# Reading an antibody interface on a DUF1488 protein

The target is a DUF1488 domain-containing protein from Methylobacterium, possibly just one domain of it. The site runs from an acidic loop across several strands to a helix, and the binder is an antibody Fv.

Target sequence: MPLERYLDGGAHILPADDSLIRFAMTNGQRVIAVEVPVPVLRQQFGGGADLAPLELFARNQAVIEAAASQAYDRTETPNDLLDLGAEDFDTRPASAKL

Starting design: VH: QVQLQHSGGGLEQPGGSLRISCAASGFTLSIYAMSWVRQAPGKGLQWVSTISGDTGSTHYADSVRGRFTVSRDTSKNMVYLQMNSLRVEDTALYYCVKLRYNRDFWGQGTLVTVSS VL: DIQMTQSPATLSVSPGETVTLSCRASQSIGDYWAWYRHKAGQAPMILVSGVSSRASGAPARFSGSGYGTEFTLTITSLQSEDFAVYYCLQLYSKPVTFGQGTKVEVK

A model of the two together, with the target as the first chain:
């Protein structure tokens, strides 16, 4: 089941780790916490050190959410937390992956 | 596989200095916050310091602020703790840790002993 | 700093028993908590967190619960490797802080 944006769980920087962004998505039945390191986003989407992490996220939100949905579909032992890494931002066309 | 390997522990005198280090493999260290956590004999776990993955900014427990410095060498995938003005109460097993909720990775720890 | 207060300090139990350990935060931390088992001579092992019920690789007999200021760790059917020290941790604000520990020992 693909993940969709969960409106009540907007993106925020973790209080105790300013290098992580946490946001929420849903499969219609469960709310999934998704976490992504800011350096991964900078590596994938650019932006200098002066670009605020949440602005970098907002500019690329649809792509990040699609990556989260694809990563969730690959999870064999699903839980309420999904950890995104650089590997989850594979830019190959979906048809080429199959 | 992710591994965190410690080195540099040992015995030192009060007022002395020691550097301990942690080599990361299986992940790029500069992406993640890295922390030092210690356990003194007969005591619980105590957070010591953190270096941020994004900015490289550093944070310290009050008991070590001004005496300890956390740093990293991203080209060698290493994190360091420079410990100056050592005190007997700094005697502990020191762990480097990648804290990520239920995806933590802990090194094996290195013993630092401070005694006269 | 946020204080994490664990109870009891020590628990004497027999293998096979079910136990519940408690942790209280000095202010609301939502779901930004975790529980660790620490066996002598080994690195601490994460068991459960507030974001998810059980960490990858943690035995199924461990479960965690709580939101806000009160959190628990439940261990069903205690095994020999479970006689150890358990810590709660808050990840809500800097500095991250551990509880003082709960020692679970054989009766």
């Amino acid at each position: 089941m693909p993940l969709e944006r969960y409106l009540d769980g907007g993106a925020h920087i973790l209080p105790a780790d300013d290098s992580l962004i946490r946001f929420a998505m849903t499969n219609g039945q469960r709310v999934i916490a998704v976490e992504v390191p800011v350096p991964v986003l900078r590596q994938q989407f650019g932006g200098g050190a002066d670009l605020a992490p949440l602005e970098l996220f907002a500019r690329n939100q649809a792509v990040i959410e699609a990556a989260a949905s694809q990563a969730y579909d690959r999870t064999e032992t699903p839980n309420d937390l999904l950890d995104l890494g650089a590997e989850d931002f594979d830019t190959r066309p979906a048809s080429a992956k199959l | 596989q992710v591994q965190l390997q410690h080195s540099g522990g040992g015995l030192e005198q009060p007022g002395g200095s020691l550097r301990i280090s942690c080599a990361a493999s299986g992940f790029t260290l500069s992406i993640y916050a890295m922390s030092w956590v210690r356990q003194a004999p007969g005591k619980g776990l105590q957070w010591v310091s953190t270096i941020s993955g994004d900015t490289g900014s550093t944070h310290y427990a009050d008991s070590v602020r001004g005496r300890f410095t956390v740093s990293r060498d991203t080209s060698k995938n290493m994190v360091y703790l420079q410990m100056n003005s050592l005190r007997v109460e700094d005697t502990a097993l020191y762990y480097c840790v990648k804290l990520r909720y239920n995806r933590d990775f802990w090194g094996q720890g290195t013993l630092v002993t401070v005694s006269s | 700093d946020i204080q994490m207060t664990q109870s009891p300090a020590t628990l004497s139990v027999s293998p096979g028993e079910t136990v519940t350990l408690s942790c209280r935060a000095s202010q609301s931390i939502g779901d930004y908590w975790a529980w660790y088992r620490h066996k002598a001579g080994q690195a601490p092992m994460i068991l459960v967190s507030g974001v998810s019920s059980r960490a990858s690789g943690a035995p199924a007999r461990f479960s965690g619960s709580g939101y806000g200021t009160e959190f628990t760790l439940t261990i069903t059917s205690l095994q020999s490797e479970d006689f150890a020290v358990y810590y709660c941790l808050q990840l809500y604000s800097k500095p991250v802080t551990f509880g003082q520990g709960t020692k679970v020992e054989v009766k």

H: and L: mark the binder's heavy and light chains, each numbered sequentially, while unprefixed residues belong to the target. Every structure and binding outcome here is computed rather than measured.

At the outset, the heavy chain covers P37 to V40 and forms salt bridges with R42 and D83. The light chain lies against L14 and P15 and pairs charges with R22 and D18. Each mutant is built on and compared with the reference, the top-ranked design up to that point.

## The helix edge and the light-chain loops

What does H:I31L + H:D54E do?

Prediction: The mutant ranks about level with the reference, which stays. In CDR-H1, leucine keeps isoleucine's contact with V40 but trades P37 for P39. In CDR-H2, the longer glutamate lets go of P39 while holding S19, V38 and the salt bridge to R42. The chemistry is largely preserved.

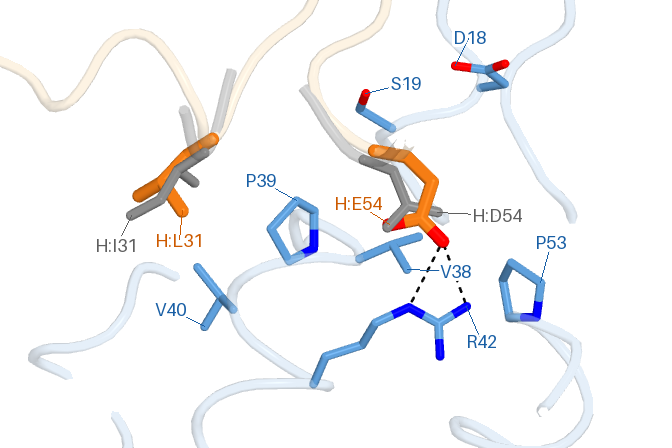
H:I31L + H:D54E near V38, P39, V40 and R42, with old side chains gray, new ones orange and target residues blue. In every panel, a dashed line is a polar contact in that particular model; a bond that most other predictions lack is treated as absent in the text.

How does L:D31N + L:K94S fare?

Prediction: Binding is expected to weaken sharply, and the pair is dropped. L:D31 in CDR-L1 pairs with R22, and L:K94 in CDR-L3 with D18. Neutral replacements cannot form those salt bridges, a plausible cause, but the mutant has no reliable modelled pose and either substitution could be responsible.

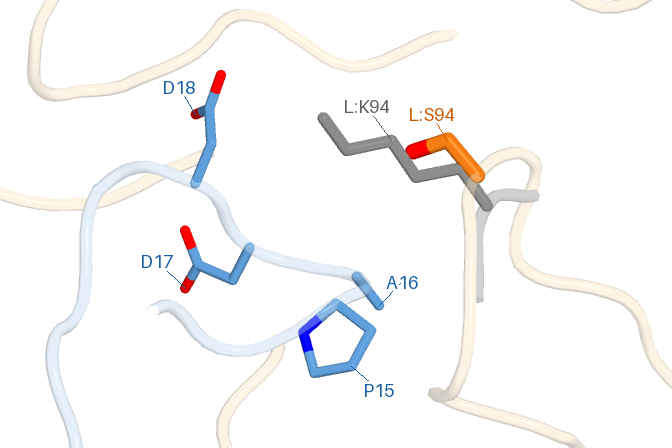
L:K94S beside the target's P15, A16, D17 and D18.

What about L:S93V?

Prediction: The ranking is essentially unchanged, so serine stays. It only grazes P15 and A16, and valine grazes P15 alone. The neighboring L:K94 also loses its salt bridge to D18, suggesting that this bridge is dispensable.

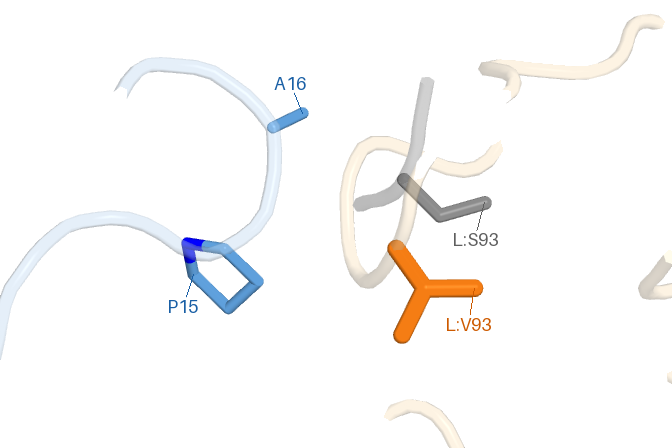
L:S93V next to P15 and A16.

What happens with L:L91G + L:S93E?

Prediction: This mutant ranks lower and is set aside. Where leucine brushes A16, glycine makes a backbone-to-backbone hydrogen bond with it, and L:R54 gains a backbone hydrogen bond to N79. Glutamate stays as marginal to P15 and A16 as serine. These contacts do not explain the decline, though glycine might loosen CDR-L3, or the added acid might suit an acidic target loop poorly.

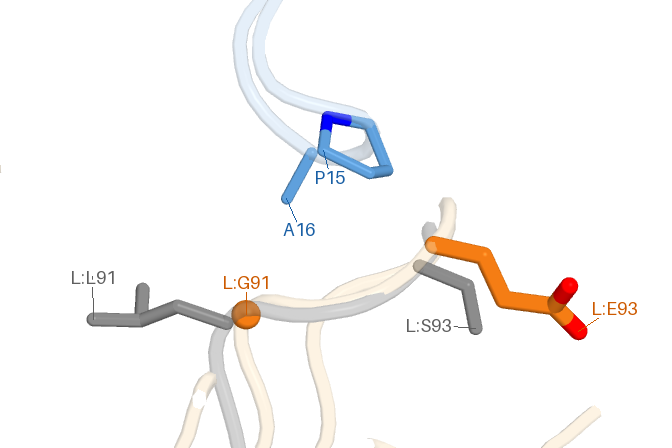
L:L91G + L:S93E alongside P15 and A16.

Where does H:S30V + L:Y32I land?

Prediction: The pair is predicted to weaken binding and is not kept. H:S30 in CDR-H1 only skims P39, whereas L:Y32 in CDR-L1 hydrogen-bonds to H12 and rests against L14 and P15. Isoleucine lacks both ring and hydroxyl, making it the likelier cause, but it is not tested alone and the mutant's pose is uncertain.

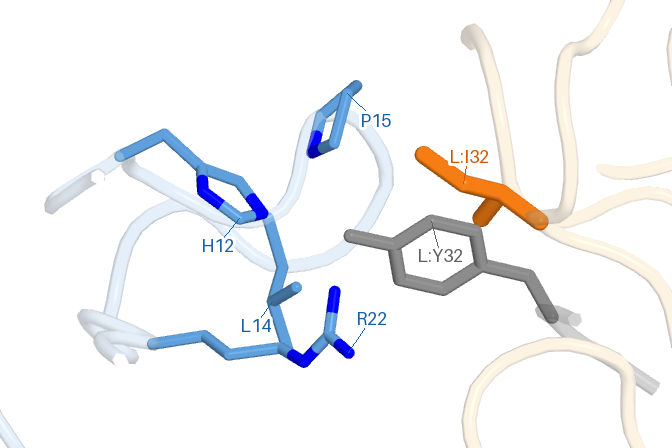
L:Y32I with H12, L14, P15 and R22.

## The strands and the rim

What comes of H:D54E + H:Y101S?

Prediction: Expected binding holds about steady, and the reference stands. Glutamate again keeps R42 and gives up P39. In CDR-H3, tyrosine's packing against L14 and E35 gives way to a serine hydrogen bond with E35. H:R103 stops packing against D83, and L:K94 loses its bridge to D18. Apparently the aromatic ring at H:101 is not essential.

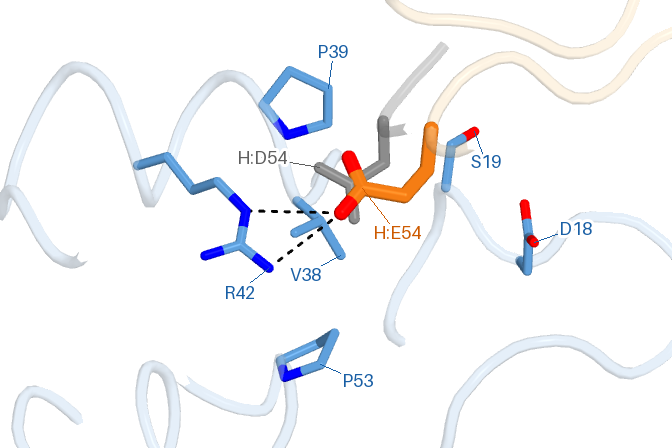
H:D54E among S19, V38, P39 and R42.

Does L:Y92N make a difference?

Prediction: It ranks much the same and is not adopted. This CDR-L3 tyrosine has only glancing contact with P15 and A16, and asparagine retains a light touch on P15. Farther off, L:R54 gains a backbone hydrogen bond to N79. The ring seems to contribute little in this reference.

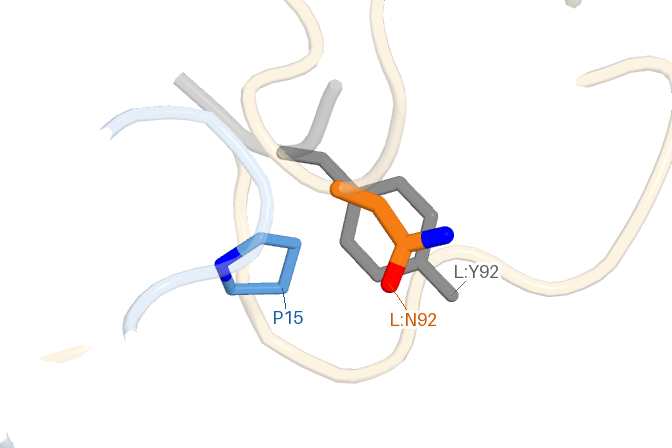
L:Y92N beside P15.

What is the effect of H:S30M + H:A33L?

Prediction: The mutant ranks far lower and is discarded. Both CDR-H1 residues start small and just within reach of the target, H:S30 at P39 and H:A33 at D17 and S19. Bulkier hydrophobic groups may crowd the interface, particularly beside that polar loop, but no dependable pose emerges to show it.

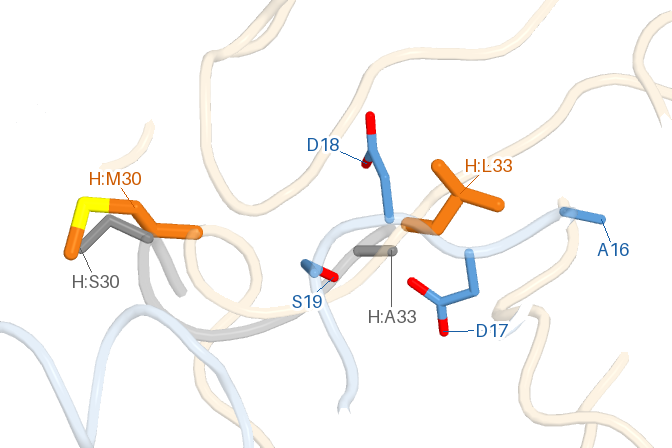
H:S30M + H:A33L, shown with A16, D17, D18 and S19.

## The charges at E35 and R42

How does H:Y101R compare?

Prediction: This substitution is predicted to strengthen binding, and the mutant becomes the reference. Arginine replaces tyrosine's packing against L14 and E35 with a salt bridge to E35. It also approaches the positively charged R22, but the attraction seems to outweigh that repulsion. Charge may be what serine's hydrogen bond lacked, although serine was tested only in a pair.

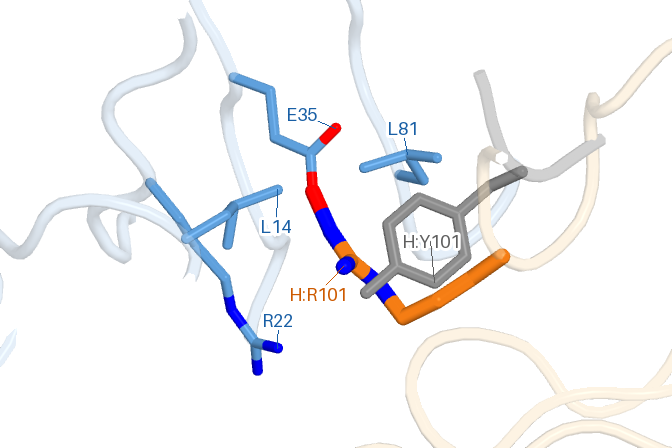
H:Y101R amid L14, R22, E35 and L81.

What does H:D54E do by itself?

Prediction: It ranks lower, so aspartate remains. Both acids touch S19, V38 and P39 and form the salt bridge with R42. The contacts offer no explanation for the difference.

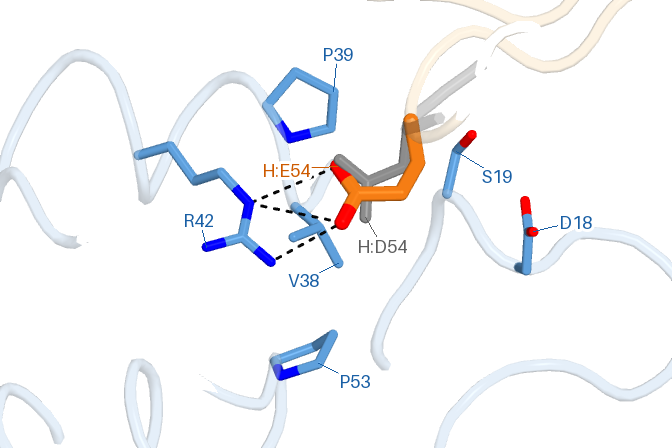
H:D54E facing S19, V38, P39 and R42.

And H:D54F?

Prediction: Modelled binding weakens greatly, and the substitution is rejected. Phenylalanine could in principle suit V38 and P39, but it cannot form aspartate's salt bridge with R42 and needs much more room. The pose is unresolved, so both lost charge and crowding remain possible causes.

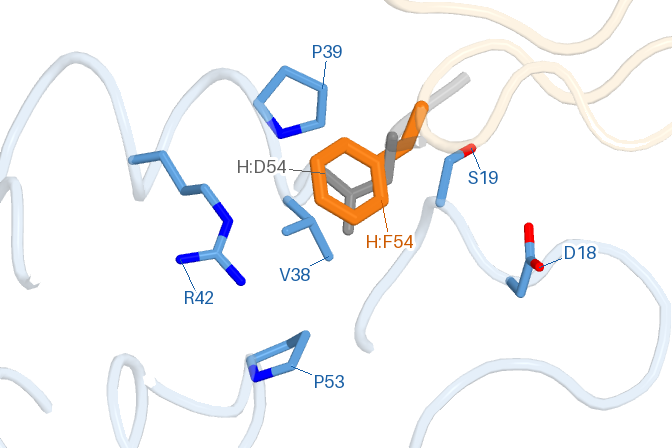
H:D54F with D18, S19, V38, P39 and R42.

## The P15 to S19 loop and its neighbors

What follows from H:A33S + L:K94F?

Prediction: The pair ranks higher and both substitutions carry forward. Serine turns alanine's faint contact into hydrogen bonds with D17 and S19, and H:T55 gains one to D18. In the outgoing reference, L:K94 lies against A16 without bridging to D18, and phenylalanine keeps that contact. A small hydroxyl group plausibly suits this polar loop, but the credit cannot be divided between the substitutions.

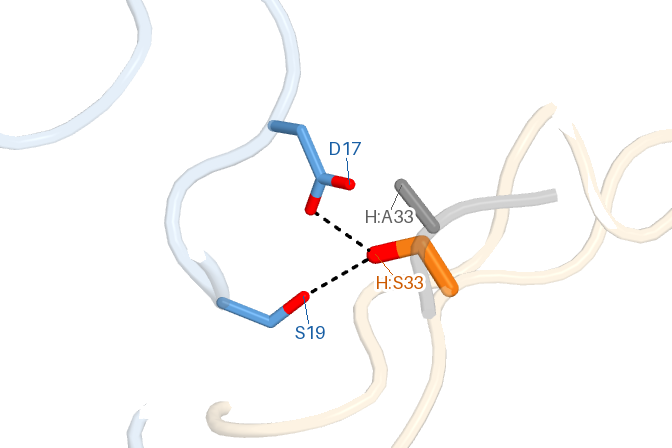
H:A33S next to D17 and S19.

How about H:D54N + L:Y92W?

Prediction: Weaker binding is expected, and neither is retained. Asparagine still touches S19 and V38 and hydrogen-bonds to the D18 backbone, but loses P39 and the R42 salt bridge. H:T55 also loses its bond to D18. Tryptophan leans on P15 just as tyrosine now does, so suspicion falls mainly on the missing acid.

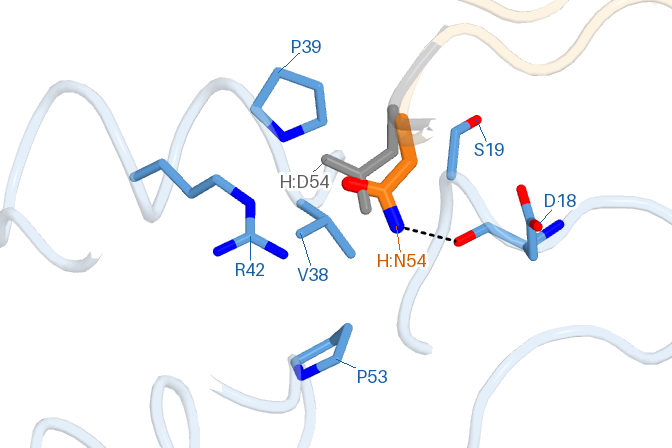
H:D54N near D18, S19, V38 and R42.

What does H:I31L + H:D54E do on the present reference?

Prediction: Here the pair ranks higher and becomes part of the reference. Leucine keeps P39 and V40 and reaches Q43 on the helix, while glutamate preserves aspartate's contacts. H:Y32 gains a hydrogen bond to the A86 backbone, H:N102 gains a backbone hydrogen bond with D83, and H:R103 switches its salt bridge from D83 to D88. L:Y32 lets go of H12 and P15.

The spread of changes suggests that the Fv settles slightly differently. Since the same pair was neutral on the starting design, its value appears to depend on the substitutions adopted in between.

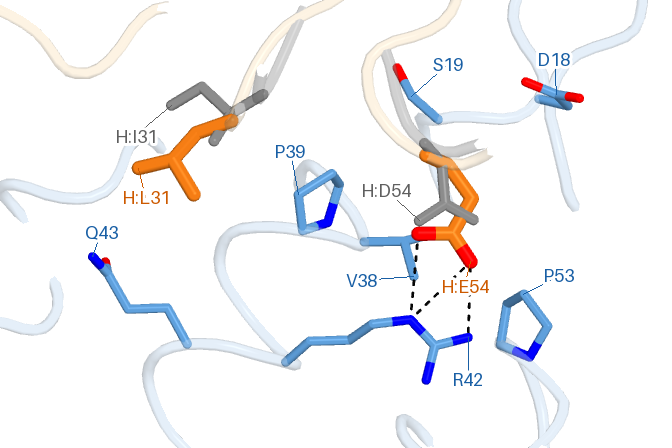
H:I31L + H:D54E with V38, P39, R42 and Q43.

What changes with L:V96Y?

Prediction: Binding is predicted to strengthen, making this the new reference. Valine in CDR-L3 has no consistent contact with the target, whereas the longer tyrosine reaches A16. Nearby, L:Y92 gains a backbone-to-backbone hydrogen bond with A16 and L:Y32 recovers P15, while H:Y32 adds contact with G85. The ring probably fills a gap and helps seat the target loop.

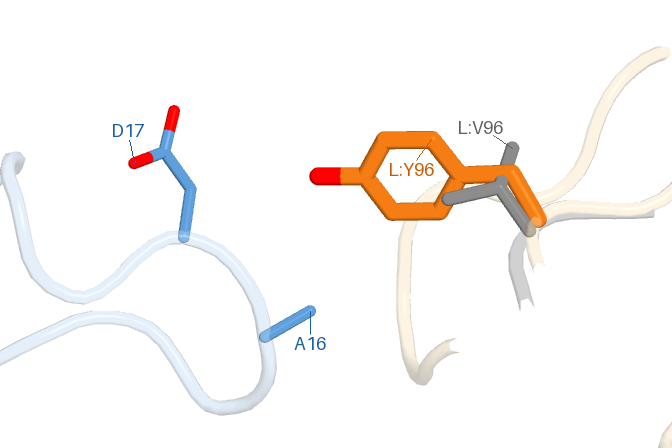
L:V96Y beside A16 and D17.

What is the result of H:S33N + H:T55R?

Prediction: The mutant ranks much lower, and the reference is unchanged. Asparagine maintains serine's hydrogen bonds to D17 and S19. Arginine in CDR-H2 trades threonine's bond to D18 for one to the A49 backbone and brings positive charge close to R42. H:R100 gains packing against D83, but L:Y96 loses A16. Repulsion and the lost loop contacts are plausible causes, though asparagine's extra bulk may also matter.

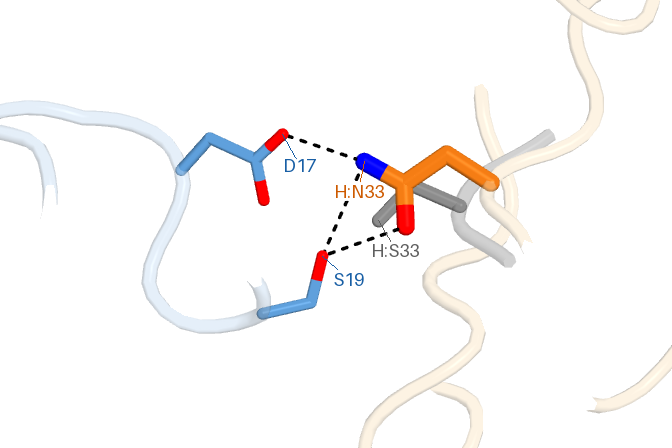
H:S33N with D17 and S19.

## The interface as a whole

The best design carries H:I31L + H:A33S + H:D54E + H:Y101R + L:K94F + L:V96Y. It ranks far higher than the start, and its interface is predicted with confidence.

Final design: VH: QVQLQHSGGGLEQPGGSLRISCAASGFTLSLYSMSWVRQAPGKGLQWVSTISGETGSTHYADSVRGRFTVSRDTSKNMVYLQMNSLRVEDTALYYCVKLRRNRDFWGQGTLVTVSS VL: DIQMTQSPATLSVSPGETVTLSCRASQSIGDYWAWYRHKAGQAPMILVSGVSSRASGAPARFSGSGYGTEFTLTITSLQSEDFAVYYCLQLYSFPYTFGQGTKVEVK

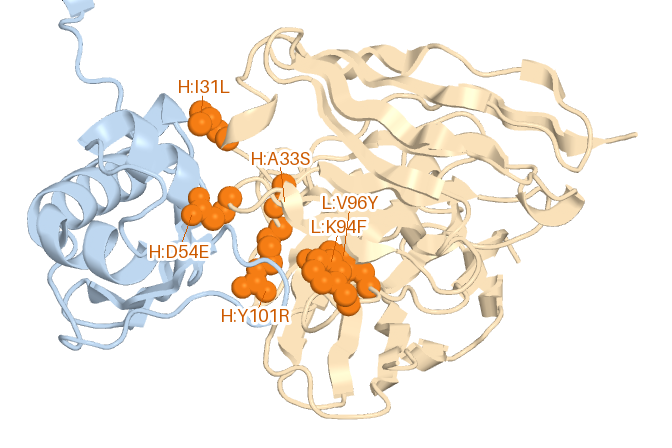
The final complex, with the target pale blue, the binder pale orange and side chains that differ from the start as orange spheres.

The predictions favor matching the target's charges. That means an acid at H:54 for R42, with aspartate or glutamate preferred according to context, and arginine at H:101 for E35. H:R100 pairs with D83, H:R103 with E87 and D88, and L:D31 with R22, although none of these is tested alone.

Along D17 to S19, the modelled interface relies on small hydroxyl side chains at H:33, H:52 and H:55. Aromatic rings at L:32, L:92, L:94 and L:96 cover L14 to A16, with the clearest evidence for tyrosine at L:96. Leucine at H:31 and tyrosine at H:32 meet the helix around V40, and CDR-L2 lines the stretch from T77 to L81.

The predictions argue against removing the acid at H:54. More tentatively, because the evidence comes from paired substitutions, they also disfavor bulk at H:30 or H:33, positive charge at H:55, glycine at L:91 with glutamate at L:93, and losing the charge of L:D31 or the ring of L:Y32.